# Tuning a nanobody against an AtzH-like protein from Actinoplanes

The surface this nanobody covered in the models was mostly loop: a proline-rich stretch, a second loop carrying glycine and serine, and a hydrophobic patch on the neighbouring strands. It belongs to an AtzH-like domain-containing protein from Actinoplanes. Every structure and outcome below is a computed prediction, with no experimental test behind it.

Target sequence: MDADVIAEVGTAFEAYEKALIRNDVDAIIGFFAGDAVRYGLADMQIGLEEQRRWRLAQPPLPPGRRLKDTIIQAYGPDVAVVNTLFGYPGSEVLGRQSQTWVRLPEGWRIVAAHVSEPRGQPT

Starting nanobody (VHH): QVQLVETGGGLVQPGGSLRLSCAASGFTISDRLMGWARQVPGKGLEWVSYIETDGNIDYQDSVKGRFTISRDNAKSTVYLQMNSLKPEDTAVYYCATIEPYPGSLDYEESWGQGTQVTVSS

Predicted complex (target, then binder):
């Protein structure tokens, strides 16, 4: 039963999302492992230095970000996966965010992150 | 062509007030989300306040109760009234508009050139 892992990662994920909304680059970077790989919608970063440089060069996310149907799955005491939908006012499109979190000596960290959007084909 | 021009920045003492103006052209401001963002040196841009097309207004927690966003559609102008200014409000303030592309998470954004606000004792 991994309820403690789900609660811990859930707390870290909420703090990460708050840092995203504030565009607090230092705080955002602190949630990633030193060698984390992130694939954005049109961008990619390997390691924290690339991500910091990229985020400082980008405008903030659009205001009004909302999450929907967040799922946190624990796989033992040291690994969790977070999947969520996200959206913005003025658009019916929901993006997809997937993250792998690992318990490291310094705390819970994202080691892999991916963001995608549907192609617009209805199901 | 979309253009945004900010004015009203300057030097002010802590506790003071400033009113920023954003003159917009090339679109109807009531048809788009309009907002103010700021950049503290060495930090990323952060939204301060915005007005959505339906008139919904939101503020960053650190400025609630001190800042007021408004718009005058006839003058194509958006305002930010900043009261009770603090040293941490020191930043370049940008006016912006955002238009989502249909069927996508992508969006078109336009930014003004910014106006400096300095709060110093």
């Amino acid at each position: 039963m991994d309820a403690d892992v789900i609660a811990e990662v859930g707390t870290a994920f909420e703090a990460y999302e708050k840092a995203l909304i504030r565009n607090d680059v230092d705080a955002i970077i602190g949630f990633f492992a030193g060698d984390a790989v992130r694939y954005g919608l049109a961008d990619m970063q390997i390691g924290l230095e690339e991500q910091r440089r990229w985020r400082l060069a980008q405008p903030p996310l659009p205001p009004g970000r909302r999450l929907k149907d967040t799922i946190i799955q624990a796989y033992g005491p040291d690994v969790a996966v977070v999947n969520t939908l996200f959206g913005y006012p003025g658009s019916e499109v929901l993006g997809r965010q997937s993250q792998t979190w690992v318990r490291l000596p310094e705390g819970w960290r994202i080691v892999a992150a991916h963001v995608s959007e549907p192609r617009g084909q209805p199901t | 062509q979309v253009q945004l021009v900010e004015t009203g920045g300057g030097l002010v003492q802590p506790g003071g007030s400033l009113r920023l103006s954003c003159a917009a052209s090339g679109f109807t401001i009531s048809d788009r989300l309009m907002g103010w963002a700021r950049q503290v040196p060495g930090k990323g841009l952060e939204w301060v306040s915005y007005i959505e097309t339906d008139g919904n207004i939101d503020y960053q927690d650190s400025v609630k109760g001190r800042f007021t966003i408004s718009r005058d559609n006839a003058k194509s102008t958006v305002y930010l009234q900043m009261n009770s200014l603090k040293p941490e409000d020191t930043a370049v303030y940008y006016c912006a508009t955002i238009e989502p592309y249909p069927g996508s998470l992508d969006y078109e954004e336009s930014w003004g050139q910014g106006t400096q606000v300095t709060v110093s004792s």

Residues are numbered sequentially along each chain, without an antibody numbering scheme.

At the start, the binder's framework residues Leu45, Trp47 and Trp111 lay against target Pro60, while its Leu33, Trp47 and Tyr50 met target Pro63. CDR3 reached from the proline-rich stretch across to the second loop and the strands. Each mutant was made from the running best and compared with it, beginning with this design.

## 1. P100V

Honestly, the P100V mutant looked like a step backward in the predictions. Binder Pro100, in CDR3, had rested against target Gly90. With valine there, the model could not place the binder reliably, so there were no new contacts to read. Proline restricts the backbone, and losing that restraint may have loosened CDR3 in this design.

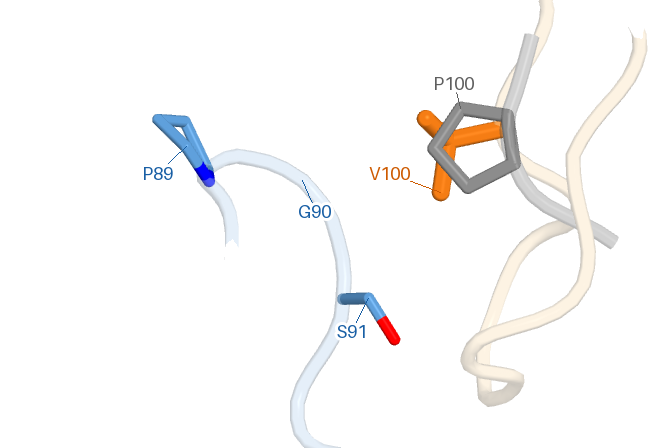
P100V laid onto the earlier design's pose near target Pro89, Gly90 and Ser91, with the old side chain gray, the new one orange and target residues blue. These views use one predicted model apiece and draw its polar contacts as dashes; only those that persist from model to model count as bonds in the text.

## 2. P100L + Y107L

The P100L + Y107L variant was predicted to bind less strongly than the running best. Besides replacing the proline beside target Gly90, it removed the CDR3 tyrosine that lay against target Pro62. Leucine is hydrophobic, but lacks the flat aromatic face that sits well on a proline ring. No dependable binding arrangement emerged, and the loss could not be pinned on either substitution.

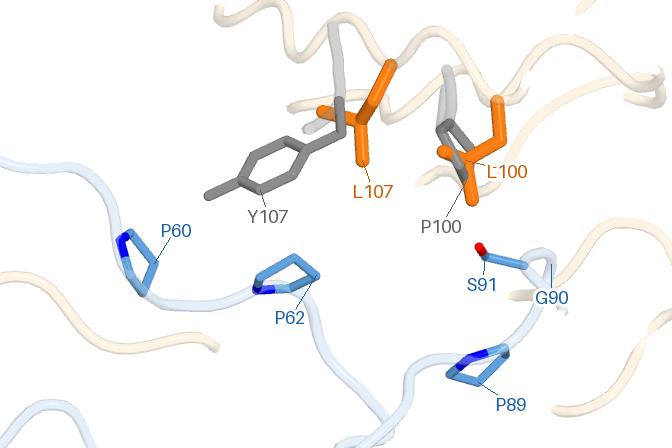
P100L + Y107L laid onto the earlier design's pose, with target Pro60, Pro62 and Pro89 to Ser91.

## 3. Y107D

With Y107D, the binder's predicted affinity fell sharply. The tyrosine that had covered target Pro62 became a short, charged aspartate, and the binder's position became uncertain. A carboxylate is costly to take out of water, and a proline ring offers it no compensating partner, which probably explains the damage.

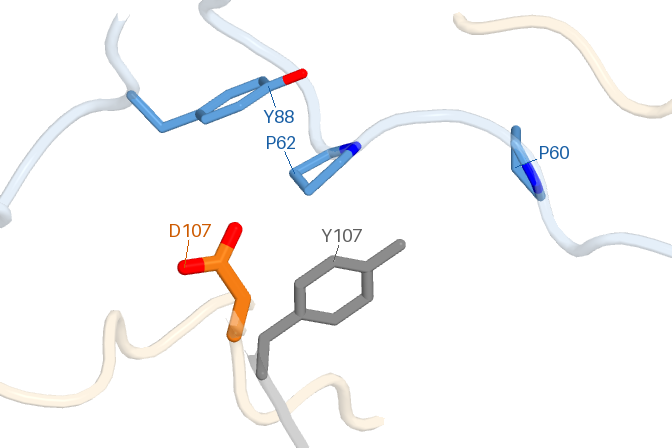
Y107D with target Pro60, Pro62 and Tyr88.

## 4. P100F

One would have expected the P100F variant, going by the model, to bind more weakly than the running best. Phenylalanine offered far more surface than the proline that had touched target Gly90, yet it produced no trustworthy complex. Extra hydrophobic bulk here was apparently not enough by itself in the starting design.

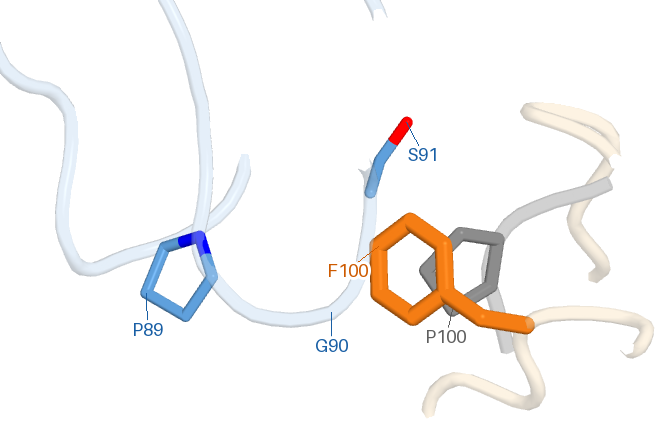
P100F laid onto the earlier design's pose, beside target Pro89, Gly90 and Ser91.

## 5. S104M + L105W

The S104M + L105W mutant looked like a setback in the calculations. In CDR3, Ser104 had made a backbone hydrogen bond to target Ser91. Its neighbour Leu105 had nestled among target Leu41, Phe86, Val93, Gly95 and Glu117, also bonding to Glu117 through its backbone. Both replacements were larger, so crowding was plausible, but the modelled complex was too uncertain to show it.

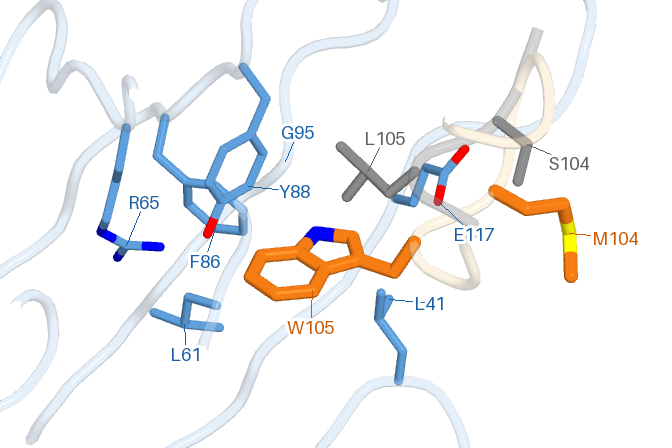
S104M + L105W with target residues including Leu41, Phe86, Tyr88, Gly95 and Glu117.

## 6. L105W

Assessed alone, L105W gave a variant predicted to bind less strongly than the running best. Again the binder had no reliable placement. The tryptophan was therefore enough to cause trouble without Met104, perhaps because its broad, rigid indole could not fit the hydrophobic patch as leucine had.

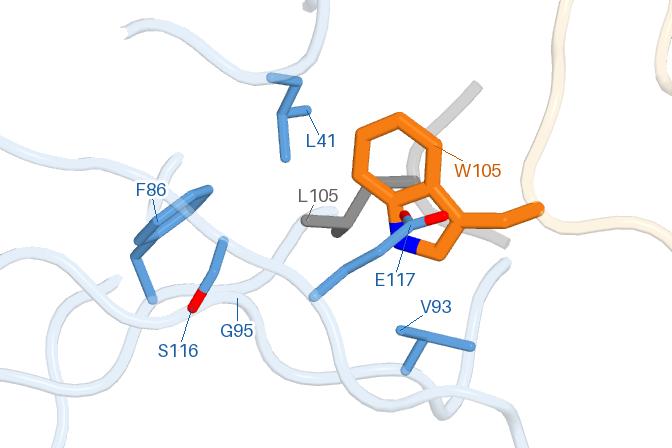
L105W laid onto the earlier design's pose among target Leu41, Phe86, Val93, Gly95, Ser116 and Glu117.

## 7. E109Y

Through E109Y, the binder's predicted affinity rose greatly. Glu109, late in CDR3, had leaned against target Pro59, whereas the tyrosine formed a hydrogen bond to the backbone of target Pro60. Elsewhere, binder Tyr107 gained a hydrogen bond to the backbone of target Pro89.

Proline-rich loops expose nonpolar rings and backbone carbonyls. A glutamate complements neither, while tyrosine brings an aromatic face and a hydroxyl that can donate a hydrogen bond. That match probably underlay the gain, and E109Y became the running best.

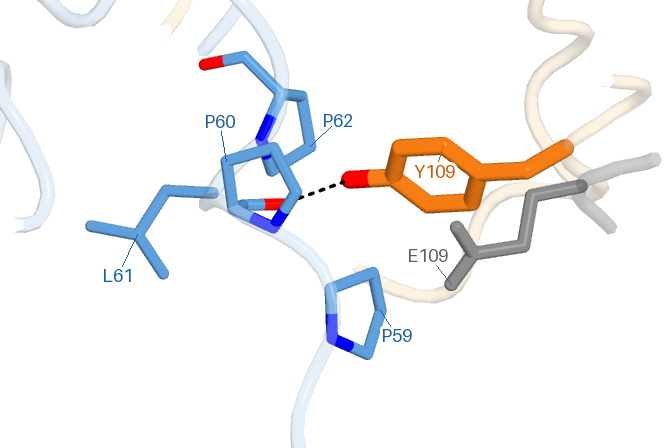
E109Y beside target Pro59, Pro60, Leu61 and Pro62.

## 8. Y50D

One would have expected Y50D, on the modelling, to bind far more weakly than the running best. Binder Tyr50, in CDR2, had covered target Pro63 and Gly64, and with aspartate the model no longer settled on a convincing complex. As at position 107, the likely problem was trading an aromatic ring for a negative charge against the proline-rich loop.

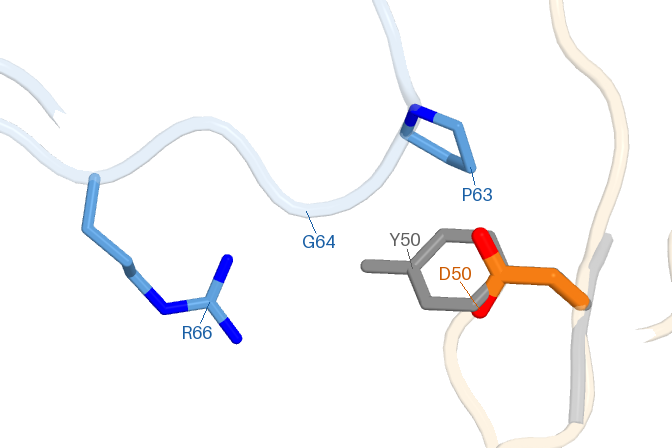
Y50D laid onto the earlier design's pose near target Pro63, Gly64 and Arg66.

## 9. P100R

Frankly, the P100R mutant looked like a large step backward in the predictions. Even with Tyr109 in place, replacing the binder proline beside target Gly90 with arginine left the docking uncertain. A long, charged side chain was presumably a poor match for this uncharged part of the target loop.

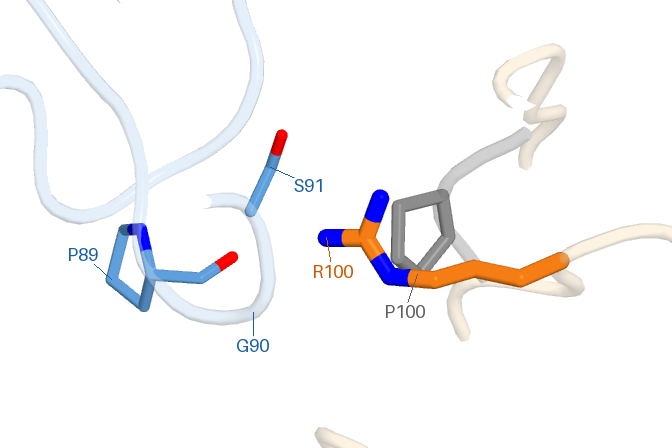
P100R laid onto the earlier design's pose next to target Pro89, Gly90 and Ser91.

## 10. P100F + G103Y

The P100F + G103Y variant was computed to bind more strongly than the running best. Where Pro100 had met only target Gly90, phenylalanine also reached Pro62, Tyr88 and Pro89, bridging the two target loops. Gly103, also in CDR3, had only grazed target Val93, and the new tyrosine lay against target Pro122.

Nearby, the binder's Tyr101 gained a backbone hydrogen bond to target Ser91, and its Pro102 paired backbone to backbone with target Glu92. Binder Tyr107 lost its bond to target Pro89.

P100F had hurt in mutant 4, but that design had neither Tyr103 nor Tyr109. Either might have helped CDR3 accommodate the phenylalanine, so the credit could not be divided. Both substitutions were carried forward.

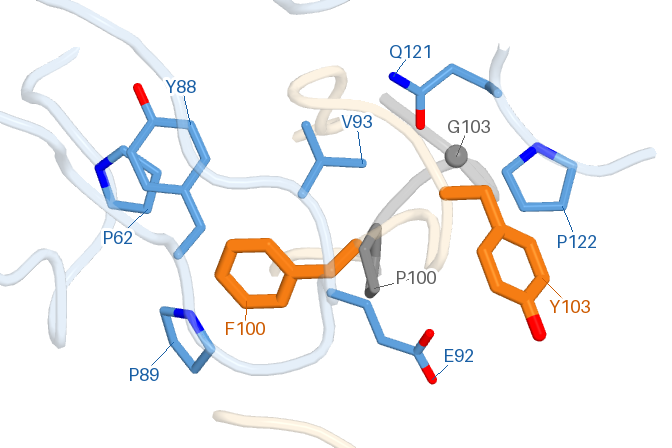
P100F + G103Y with target residues including Pro62, Tyr88, Pro89, Val93 and Pro122.

## 11. L105W

When L105W was made in this newer background, predicted affinity fell. Binder Leu105 had by now added target Tyr88 to its contacts. Tryptophan kept target Leu41, Tyr88 and Glu117, but lost Phe86, Val93 and Gly95. A side-chain hydrogen bond to Glu117 replaced the backbone one. The indole seemed unable to seat as fully as leucine, and its new bond did not make up the difference.

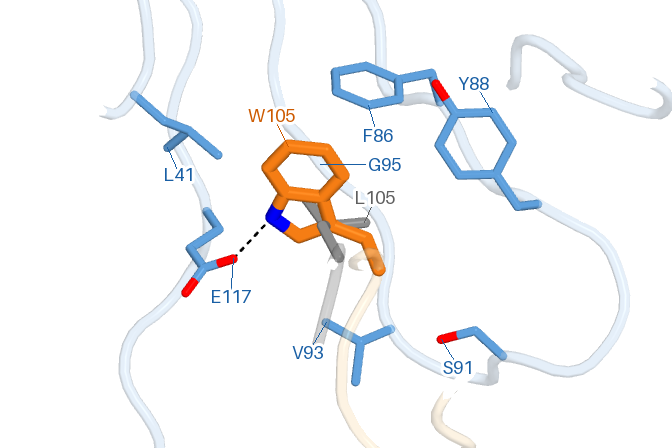
L105W among target Leu41, Phe86, Tyr88, Ser91, Val93, Gly95 and Glu117.

## 12. F100I

One would have expected the F100I variant, from the computed result, to bind more tightly than the running best. Isoleucine gave up target Gly90 but still touched Pro62, Tyr88 and Pro89, and binder Tyr109 gained a hydrogen bond to the backbone of target Leu61. The smaller side chain may have let the surrounding CDR3 settle more closely.

The chemically similar valine had done poorly in the starting design, so this preference probably depended on the rest of the loop. Ile100 was kept in the new running best.

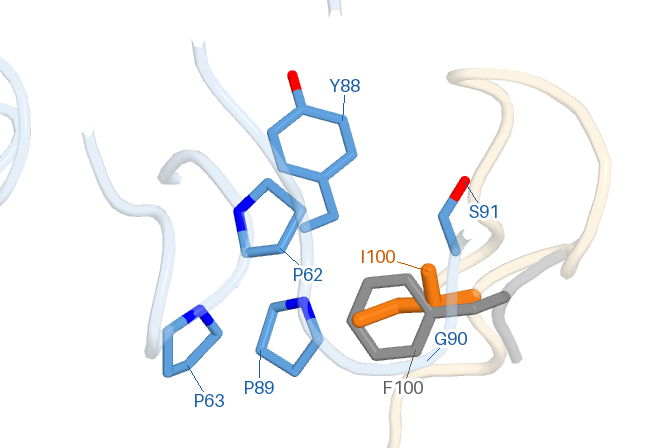
F100I with target Pro62, Pro63 and Tyr88 to Ser91.

## 13. Y103A + L105F

The Y103A + L105F mutant looked like a major setback in the model. Binder Tyr103 had by then been resting on target Glu92, while alanine only brushed Val93. Phe105 kept the leucine's packing partners and added target Leu94, but lost the backbone hydrogen bond to Glu117.

The effects spread along CDR3: Ile100 moved from target Tyr88 and Pro89 to Gly90 and Ser91, and binder Tyr107 also lost target Tyr88. The loop appeared to have shifted, though either substitution could have been responsible.

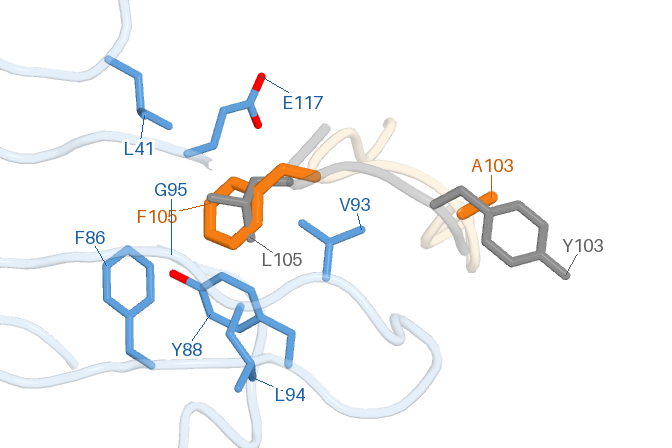
Y103A + L105F with target Leu41, Phe86, Tyr88, Val93, Leu94, Gly95 and Glu117.

## 14. Y101R

The Y101R variant was predicted to bind about as strongly as the running best. This CDR3 position held target Ser91 through a backbone hydrogen bond, and arginine preserved it. The side chain seemingly contributed little, which would explain why a charge was tolerated. With no clear gain, Tyr101 stayed.

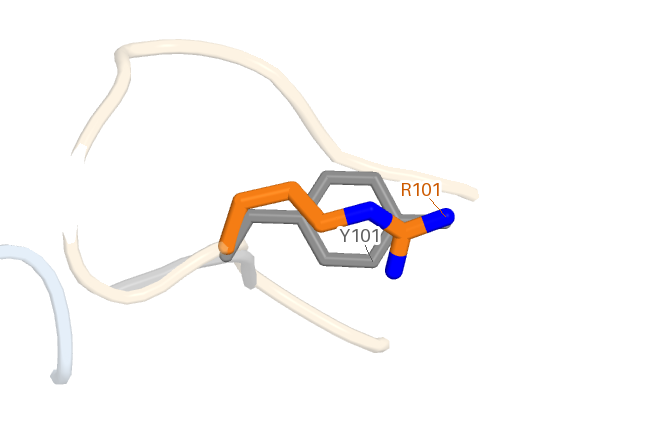
Y101R, with no target residue close enough to be drawn.

## 15. I98F

With I98F, the binder's predicted affinity dropped steeply. Ile98, early in CDR3, had sat against target Pro62. Phenylalanine kept that contact and added target Leu61, but binder Tyr107 lost its contact with target Tyr88. Binder residues 98, 100 and 107 had all shared Pro62, so the larger ring may have crowded its neighbours. The contacts alone did not explain so large a loss.

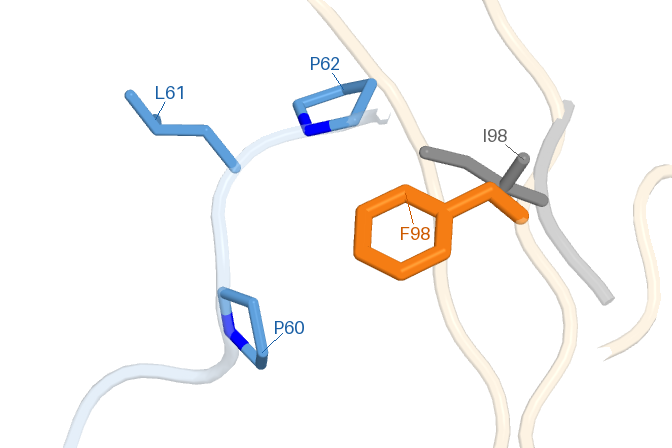
I98F beside target Pro60, Leu61 and Pro62.

## The best design and what the target wants

The best design overall was mutant 12, carrying P100I + G103Y + E109Y relative to the start. It was predicted to bind far better than the starting nanobody, with a confidently modelled interface.

Final sequence: QVQLVETGGGLVQPGGSLRLSCAASGFTISDRLMGWARQVPGKGLEWVSYIETDGNIDYQDSVKGRFTISRDNAKSTVYLQMNSLKPEDTAVYYCATIEIYPYSLDYEYSWGQGTQVTVSS

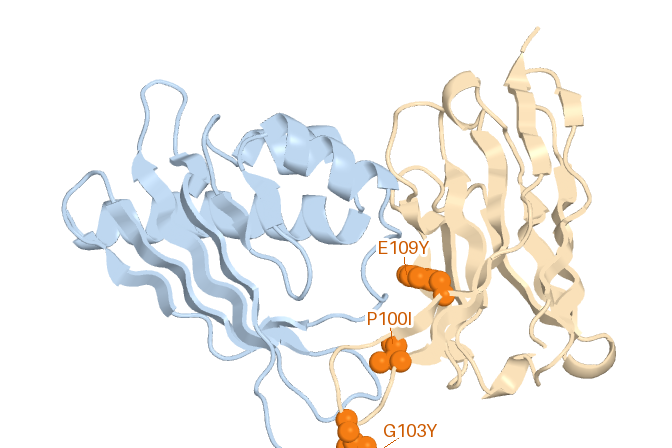
The whole final complex, with the target pale blue, the binder pale orange and the side chains that differ from the start as orange spheres.

Along the target's proline-rich loop, the predictions favored aromatic side chains at binder positions 50, 107 and 109. Tyr109 gave the clearest gain, and in the final model it covered target Pro59 and Pro60 and bonded to the backbone of Pro60 and Leu61. The binder's Leu33, Leu45, Trp47 and Trp111 also lined this loop, and its Lys43 formed a salt bridge with target Asp26, but none of these was varied.

In the tighter spaces, the predictions favored medium-sized aliphatic residues: Ile98 against target Pro62, Leu105 on the hydrophobic patch, and Ile100 between the target loops, at least with Tyr103 and Tyr109 present. Tyr103 looked worth keeping, although it was never changed alone. Binder residues 101, 102 and 104 held target Ser91 and Glu92 through backbone bonds, and position 101 tolerated arginine.

The things to avoid, according to the models, were aspartate at binder positions 50 and 107, arginine at 100, phenylalanine at 98 and tryptophan at 105. Binder Asp106 remained close to the like-charged target Glu117, and whether replacing it would help was never tested.